User: The target is DNA/RNA-binding protein Alba-like domain-containing protein, from Euplotidae.

Target sequence: MEGGEQHPSENLIRVSLKRNWTFYTFLAKKLLHDHEVVELHALDTAIANAVEAAECLIHNGYATLEKMHTDSVEMKRNHGGTIAKAKIFIHLKRTKDFQAIYDSYEKERNERLQSQGIEQEA

Starting binder: MSIEEEVRAMFDRLMRLARRLRKKGYEVNVDAKAVLRILFNKELSRIKDPEKRKEALRGYRKLERKYRRQIEEESR

Predicted starting complex, target first:
């Protein structure tokens, strides 16, 4: 019996600069497979990765944008003062065509891999 | 590509996406001025030369005005 059970934090992706934006696109597709809504959050310059991933998912039909907003988050500096960081919140809702698009992509990818050099199985 | 160019490219992409989605009726609440200021904040604080800091600020204001004009034209 797989867990299948998830809490709100399981559909949240904290986007950073540690990985390329394509990694976050891949991760978001996996989470959209299991969740109707997935959230991308990013701070400062990591916002670029989040926006790129979201644009890719929307363009390719995997998701629609449910909500997008920015906020200014103030953090205390050590021993005085504050520093402001930009934070983006992107809420992506899985399209009703998500599963068909997802399955079609996986089928085409598998066929491409077989045609590249492993087509001799029979 | 410089950090300034990366911030400009990222901001352009964000505003383009925001505009496209607003046209489709999605809820998009992006404070362009606040976001742009915060993104440039660290770079501005590193510039000690007053004249170069003024030049960077002019670039920030020019970009903010560009997007304000685009929003106004879209609303007409």
């Amino acid at each position: 019996m797989e867990g299948g059970e998830q809490h709100p934090s399981e559909n949240l992706i904290r986007v950073s600069l540690k990985r390329n934006w394509t990694f976050y696109t891949f991760l978001a597709k996996k989470l959209l497979h299991d969740h109707e809504v997935v959230e991308l959050h990013a701070l400062d310059t990591a916002i670029a990765n989040a926006v790129e991933a979201a644009e890719c998912l929307i363009h390719n039909g995997y998701a629609t944008l449910e909500k997008m907003h920015t906020d200014s988050v103030e953090m205390k500096r050590n021993h005085g003062g504050t520093i402001a960081k930009a934070k983006i919140f992107i809420h992506l809702k899985r399209t009703k065509d998500f599963q068909a698009i997802y399955d079609s992509y996986e089928k085409e990818r598998n066929e491409r891999l077989q045609s590249q050099g492993i087509e001799q199985e029979a | 590509m410089s950090i300034e160019e990366e911030v400009r490219a990222m901001f352009d992409r964000l505003m383009r996406l925001a505009r496209r989605l607003r046209k489709k009726g999605y809820e998009v609440n992006v404070d362009a001025k606040a976001v742009l200021r915060i993104l440039f904040n660290k770079e501005l604080s590193r510039i000690k030369d007053p004249e170069k800091r003024k030049e960077a600020l002019r670039g920030y204001r020019k970009l903010e005005r560009k997007y304000r004009r685009q929003i106004e034209e879209e609303s007409r």

Reply: All structures and binding effects here are computed by a model, and none is an experimental finding.

User: What happens with binder Arg20 to Glu and Asp31 to Gln?

Reply: The starting binder has no reliable placement on the target, so neither Arg20, in helix 1, nor Asp31, in the following loop, has known partners. Predicted affinity falls. The mutant also lacks a dependable pose, leaving the cause open.

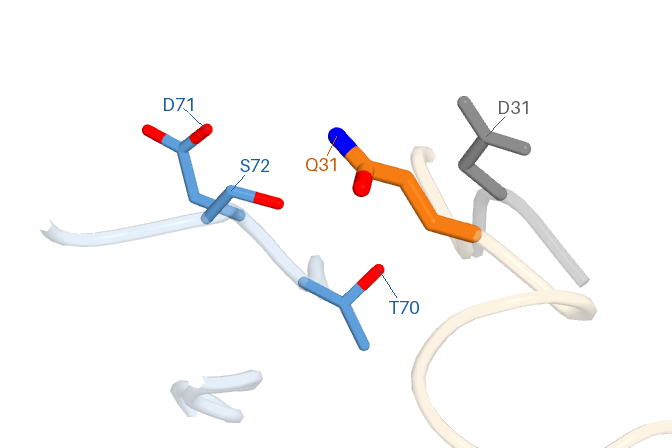
Asp31 to Gln near target Thr70, Asp71 and Ser72, with the old side chain gray, the new one orange and target residues blue. Only one of the repeated predictions is pictured each time, with dashes for its possible hydrogen bonds; a bond that most other predictions lack is treated as absent in the text.

User: What about Arg13 to Met with Ile38 to Arg?

Reply: These sit in helices 1 and 2, respectively, with no established contacts. The pair lowers predicted affinity, and there is still no trustworthy interface to explain why.

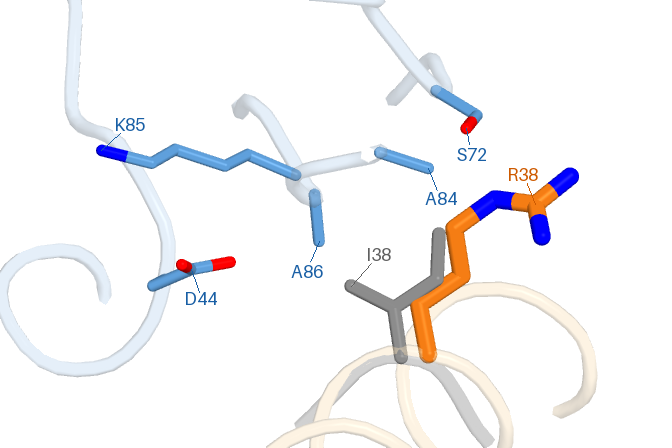
Ile38 to Arg near target Asp44, Ser72, Ala84, Lys85 and Ala86.

User: And Leu14 to Val, Glu27 to Asn and Lys42 to Ile?

Reply: They span helix 1, the loop and helix 2, all without assignable partners. Predicted affinity drops. The pose stays uncertain, and no single replacement can be blamed.

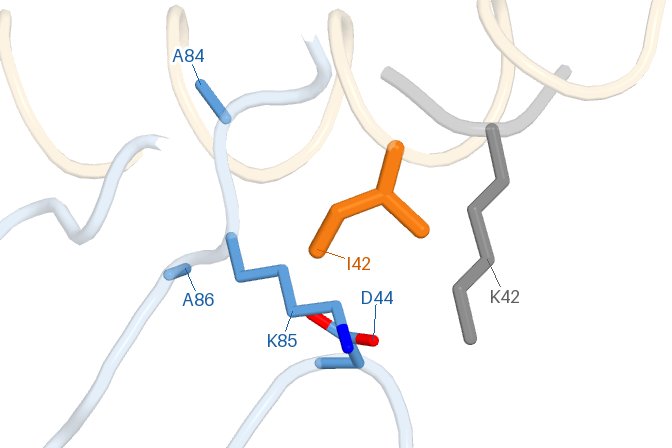
Lys42 to Ile near target Asp44, Ala84, Lys85 and Ala86, with the old binder overlaid on the new pose.

User: How does Glu27 to Trp with Asn29 to Leu fare?

Reply: Both are polar loop residues whose contacts are unknown. Predicted affinity declines, and the added hydrophobic bulk yields no definite pose.

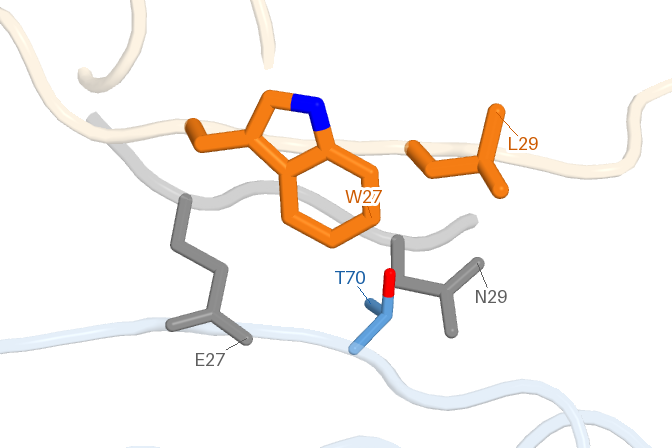
Glu27 to Trp and Asn29 to Leu near target Thr70, with the old binder overlaid on the new pose.

User: What does Leu21 to Ile do alone?

Reply: Leu21 lies in helix 1, its partners likewise undefined. Predicted affinity falls, so the starting binder remains the parent sequence. Isoleucine branches nearer the backbone and suits helices less well, though no reliable structure supports that explanation.

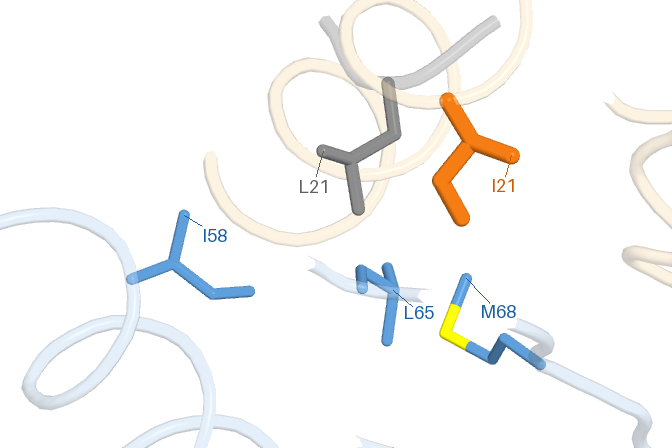
Leu21 to Ile near target Ile58, Leu65 and Met68.

User: What about Arg13 to Lys with Ile38 to Asp?

Reply: Neither helical residue has identifiable contacts beforehand. Predicted affinity rises sharply, and this mutant becomes the parent sequence. A credible pose appears: Lys13 forms a salt bridge with Glu52 on a target helix, while Asp38 hydrogen-bonds to target Ser72 and rests against Ala84, Lys85 and Ala86. Charge pairing and a shorter side chain at 38 may help the binder seat, but their contributions cannot be separated.

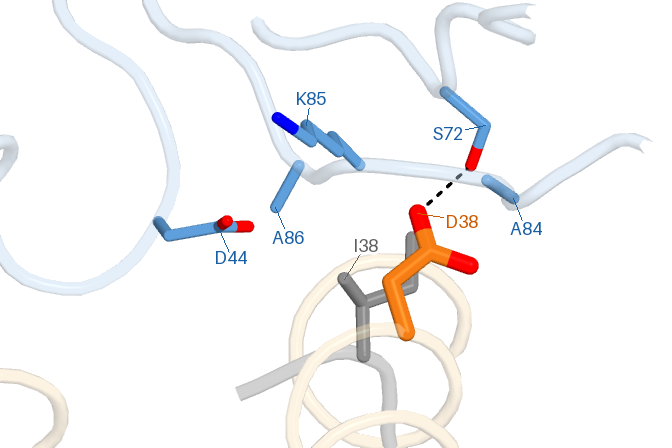
Ile38 to Asp near target Asp44, Ser72, Ala84, Lys85 and Ala86.

User: What follows from binder Leu17 to Asn, Glu27 to Phe and Asp31 to Leu?

Reply: Leu17, in helix 1, packs against target Val51 and Glu55. In the loop, Glu27 touches target Lys67 and pairs backbones with Met68, while Asp31 makes a backbone hydrogen bond to Thr70. Predicted affinity falls steeply, and the pose becomes unreliable. Polar asparagine may spoil a hydrophobic contact, or the loop replacements may disturb pairing with the target strand.

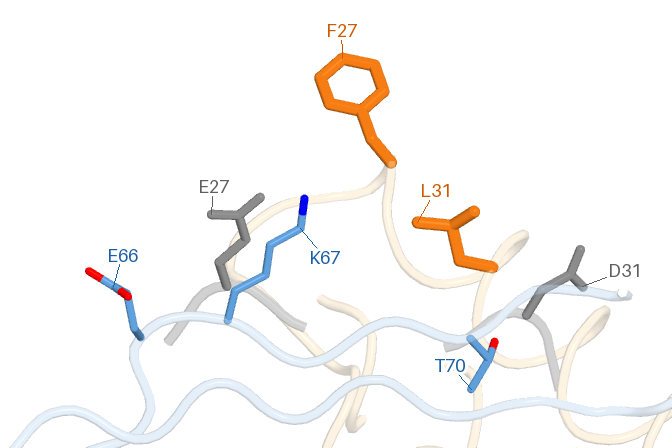
Glu27 to Phe and Asp31 to Leu near target Glu66, Lys67 and Thr70, with the mutant overlaid on the earlier pose.

User: And Arg20 to Met?

Reply: Arg20 forms a salt bridge with target Glu55. The fall in predicted affinity is large. Methionine only grazes Glu55, suggesting that this acidic spot needs a positive partner and that a long neutral chain cannot substitute.

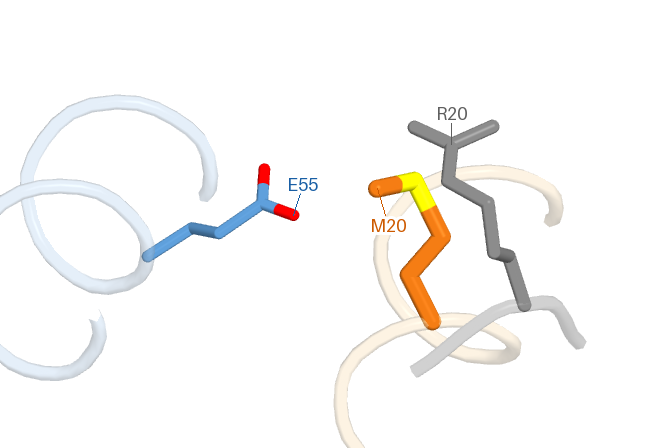
Arg20 to Met near target Glu55, with the old binder overlaid on the new pose.

User: How about Leu14 to Ile?

Reply: Leu14 lightly brushes target Ile47, Val51 and Ile88. Predicted affinity drops sharply, and no dependable pose survives. Such faint contacts hardly explain so large an effect. Branching near the backbone may fit poorly here, which would also agree with the earlier mutant containing Val14.

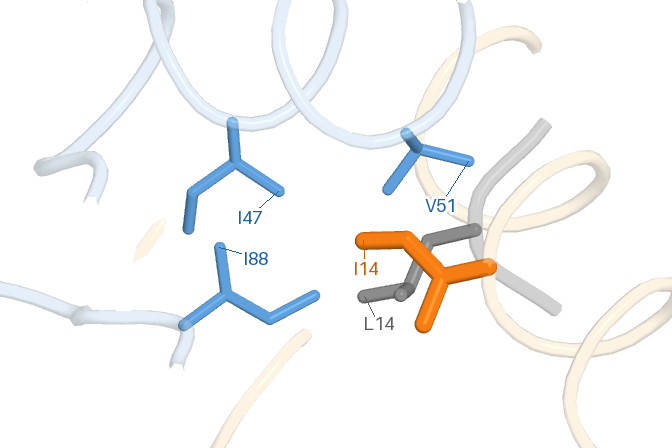
Leu14 to Ile near target Ile47, Val51 and Ile88.

User: What happens with Asp38 to Ser and Leu39 to Ile?

Reply: Asp38 contacts target Ser72 and Ala84 through Ala86, and Leu39 leans on target Asp44. Predicted affinity falls. Ser38 hydrogen-bonds to Asp44, but Ile39 has no lasting contact. The binder shifts: helix 1 gains some packing, yet its Met10 leaves target Ile47, its Leu17 leaves Val51, and its Arg20 loses Glu55. Those losses probably outweigh the gains, though either replacement could be responsible.

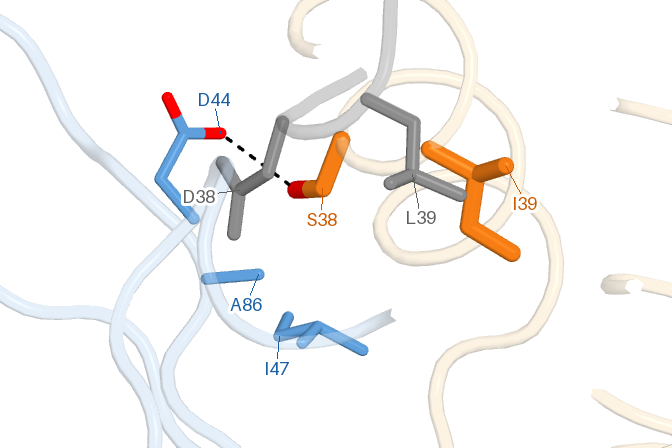
Asp38 to Ser and Leu39 to Ile near target Asp44, Ile47 and Ala86, with the old binder overlaid on the new pose.

User: What about Tyr26 to Ile, Glu27 to Val and Val30 to Gln?

Reply: These loop residues line the target strand: Tyr26 against Thr64 and Leu65, Glu27 against Lys67 and the Met68 backbone, and Val30 against Met68 and Thr70. Predicted affinity suffers a large fall, and the placement becomes uncertain. Losing Val30's nonpolar packing or disturbing the backbone pairing could each account for it.

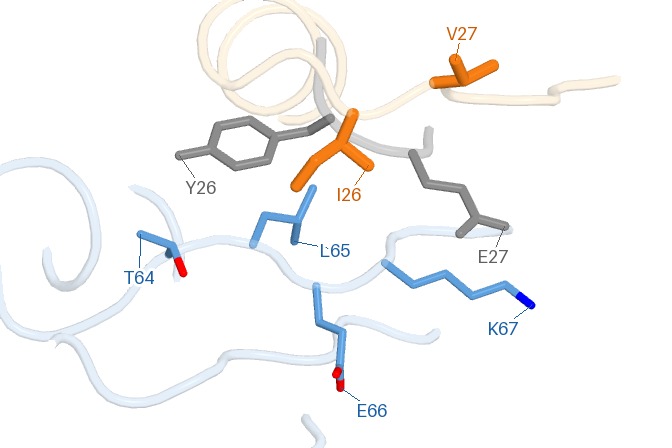
Glu27 to Val and Tyr26 to Ile near target Thr64, Leu65, Glu66 and Lys67, with the mutant overlaid on the earlier pose.

User: And Met10 to Val, Leu14 to Phe and Asn29 to Asp?

Reply: Met10 packs against target Ile47 and Ala48, and Leu14 only skims its hydrophobic neighbors. Asn29 touches target His69 and pairs backbones with Met68 and Thr70. Predicted affinity rises, making this the parent sequence. Val10 adds target Thr45 to its contacts, Phe14 packs against Thr70 and Ile88, and Asp29 keeps the backbone bonds but leaves His69. Binder Leu21 and Val30 also pick up target Ile58 and His69, respectively. The aromatic ring plausibly fills space that leucine leaves empty, but no mutant isolates it.

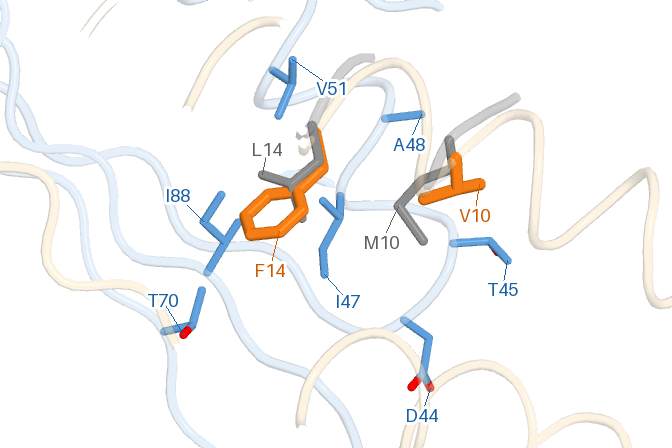
Met10 to Val and Leu14 to Phe near target Asp44, Thr45, Ile47, Ala48, Val51, Thr70 and Ile88.

User: What does Asp38 to Ala do?

Reply: Asp38 still hydrogen-bonds to target Ser72 and touches Ala84 through Ala86. Predicted affinity rises, and this mutant is carried forward as the parent sequence. Ala38 nestles against target Asp44 and Ile47 as the binder shifts. Val10 trades target Thr45 and Ile47 for Val51 and Glu52, Lys13 gains Glu55, and Phe14 leaves Thr70. A small, uncharged, helix-friendly residue probably fits better beside acidic Asp44. Serine is small too, but its mutant also carries Ile39, which clouds the comparison.

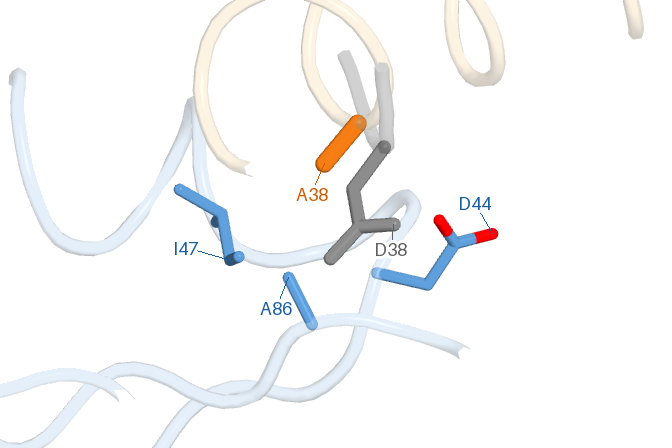
Asp38 to Ala near target Asp44, Ile47 and Ala86, with the old binder overlaid on the new pose.

User: How does Tyr26 to Ile fare alone?

Reply: Tyr26 now just grazes target Leu65 and Glu66. Predicted affinity holds about level, so the parent sequence stays. Ile26 brushes Glu66, which binder Leu21 also reaches. The ring seems dispensable in this pose, hinting that the earlier loop mutant's fall comes from positions 27 or 30, although its parent differs.

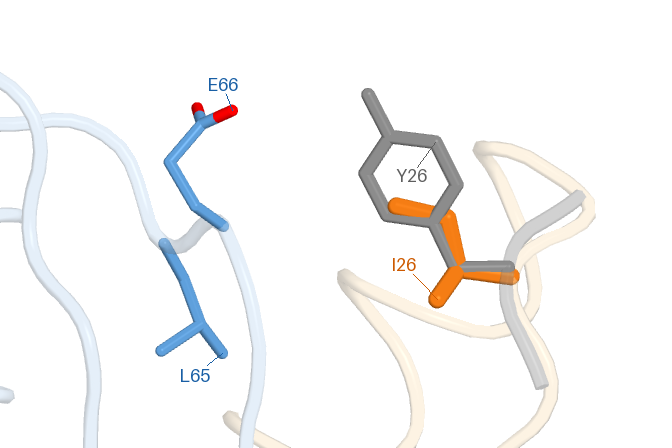
Tyr26 to Ile near target Leu65 and Glu66.

User: What about Glu6 to Lys with Asn41 to Lys?

Reply: Glu6, in helix 1, has no persistent contact, while Asn41, in helix 2, hydrogen-bonds to target Asp44. Predicted affinity is essentially unchanged, and neither replacement is kept. Lys6 stays off the target, while Lys41 forms a salt bridge with Asp44 and touches Thr45. One polar interaction apparently substitutes for another of similar worth.

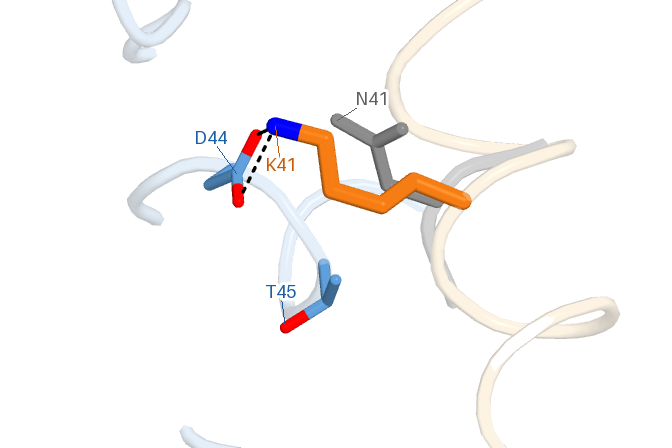
Asn41 to Lys near target Asp44 and Thr45.

User: And Ser2 to Thr, Ala9 to Glu and Tyr26 to Ile?

Reply: Ser2, at the binder's tip, and Ala9, in helix 1, lack stable contacts, and Tyr26 skims target Leu65 and Glu66. Predicted affinity hardly moves, leaving the parent sequence in place. Thr2 and Glu9 remain unengaged and Ile26 again brushes Glu66, so the interface probably changes little.

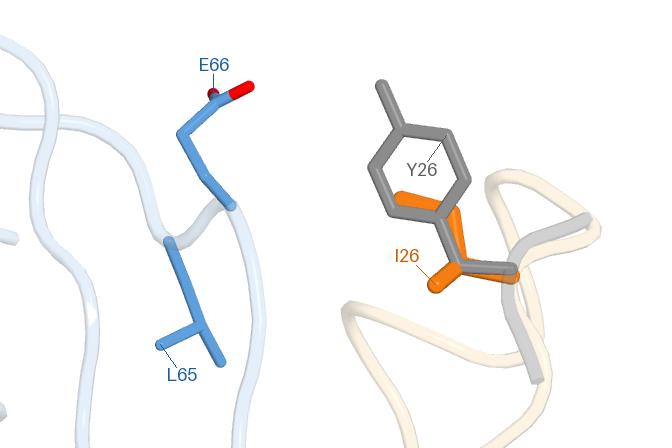
Tyr26 to Ile near target Leu65 and Glu66.

User: Which design is best overall, and what does this target want?

Reply: The best carries Met10 to Val, Arg13 to Lys, Leu14 to Phe, Asn29 to Asp and Ile38 to Ala, with a confidently modelled interface and predicted affinity far above the start.

Final binder: MSIEEEVRAVFDKFMRLARRLRKKGYEVDVDAKAVLRALFNKELSRIKDPEKRKEALRGYRKLERKYRRQIEEESR

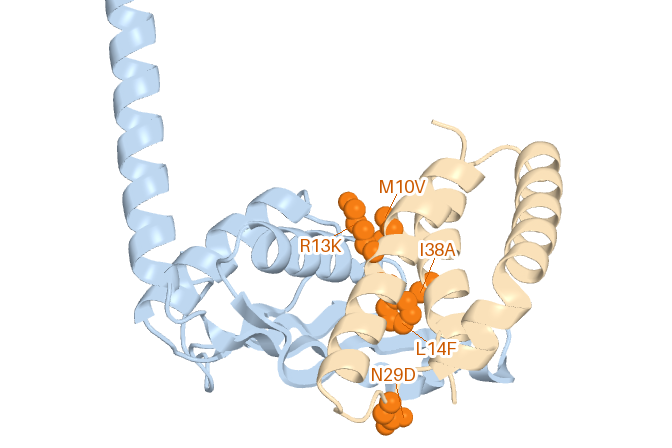
The final complex, with the target pale blue, the binder pale orange and side chains that differ from the start as orange spheres.

The predictions favor a hydrophobic face on helix 1. Binder Val10 meets target Ala48 and Val51, Phe14 meets Val51, Met68 and Ile88, and Leu17 and Leu21 cover Leu65 and Met68. Positive side chains belong alongside, with Lys13 pairing with target Glu52 and Arg16 with Glu55.

They also favor a loop lying along the target strand, where binder Asp29 and Asp31 make backbone hydrogen bonds with Thr70 and Val30 packs against Met68 through Thr70. On helix 2, small Ala38 and hydrophobic Leu39 suit target Ile47, while either asparagine or lysine at 41 serves Asp44.

The predictions argue against isoleucine at 14, wholesale changes to the strand-pairing loop, and removing the charge at 20, although that residue's salt bridge is seen only in an earlier pose. Binder positions 2, 6, 9 and 26 appear tolerant of the replacements tried.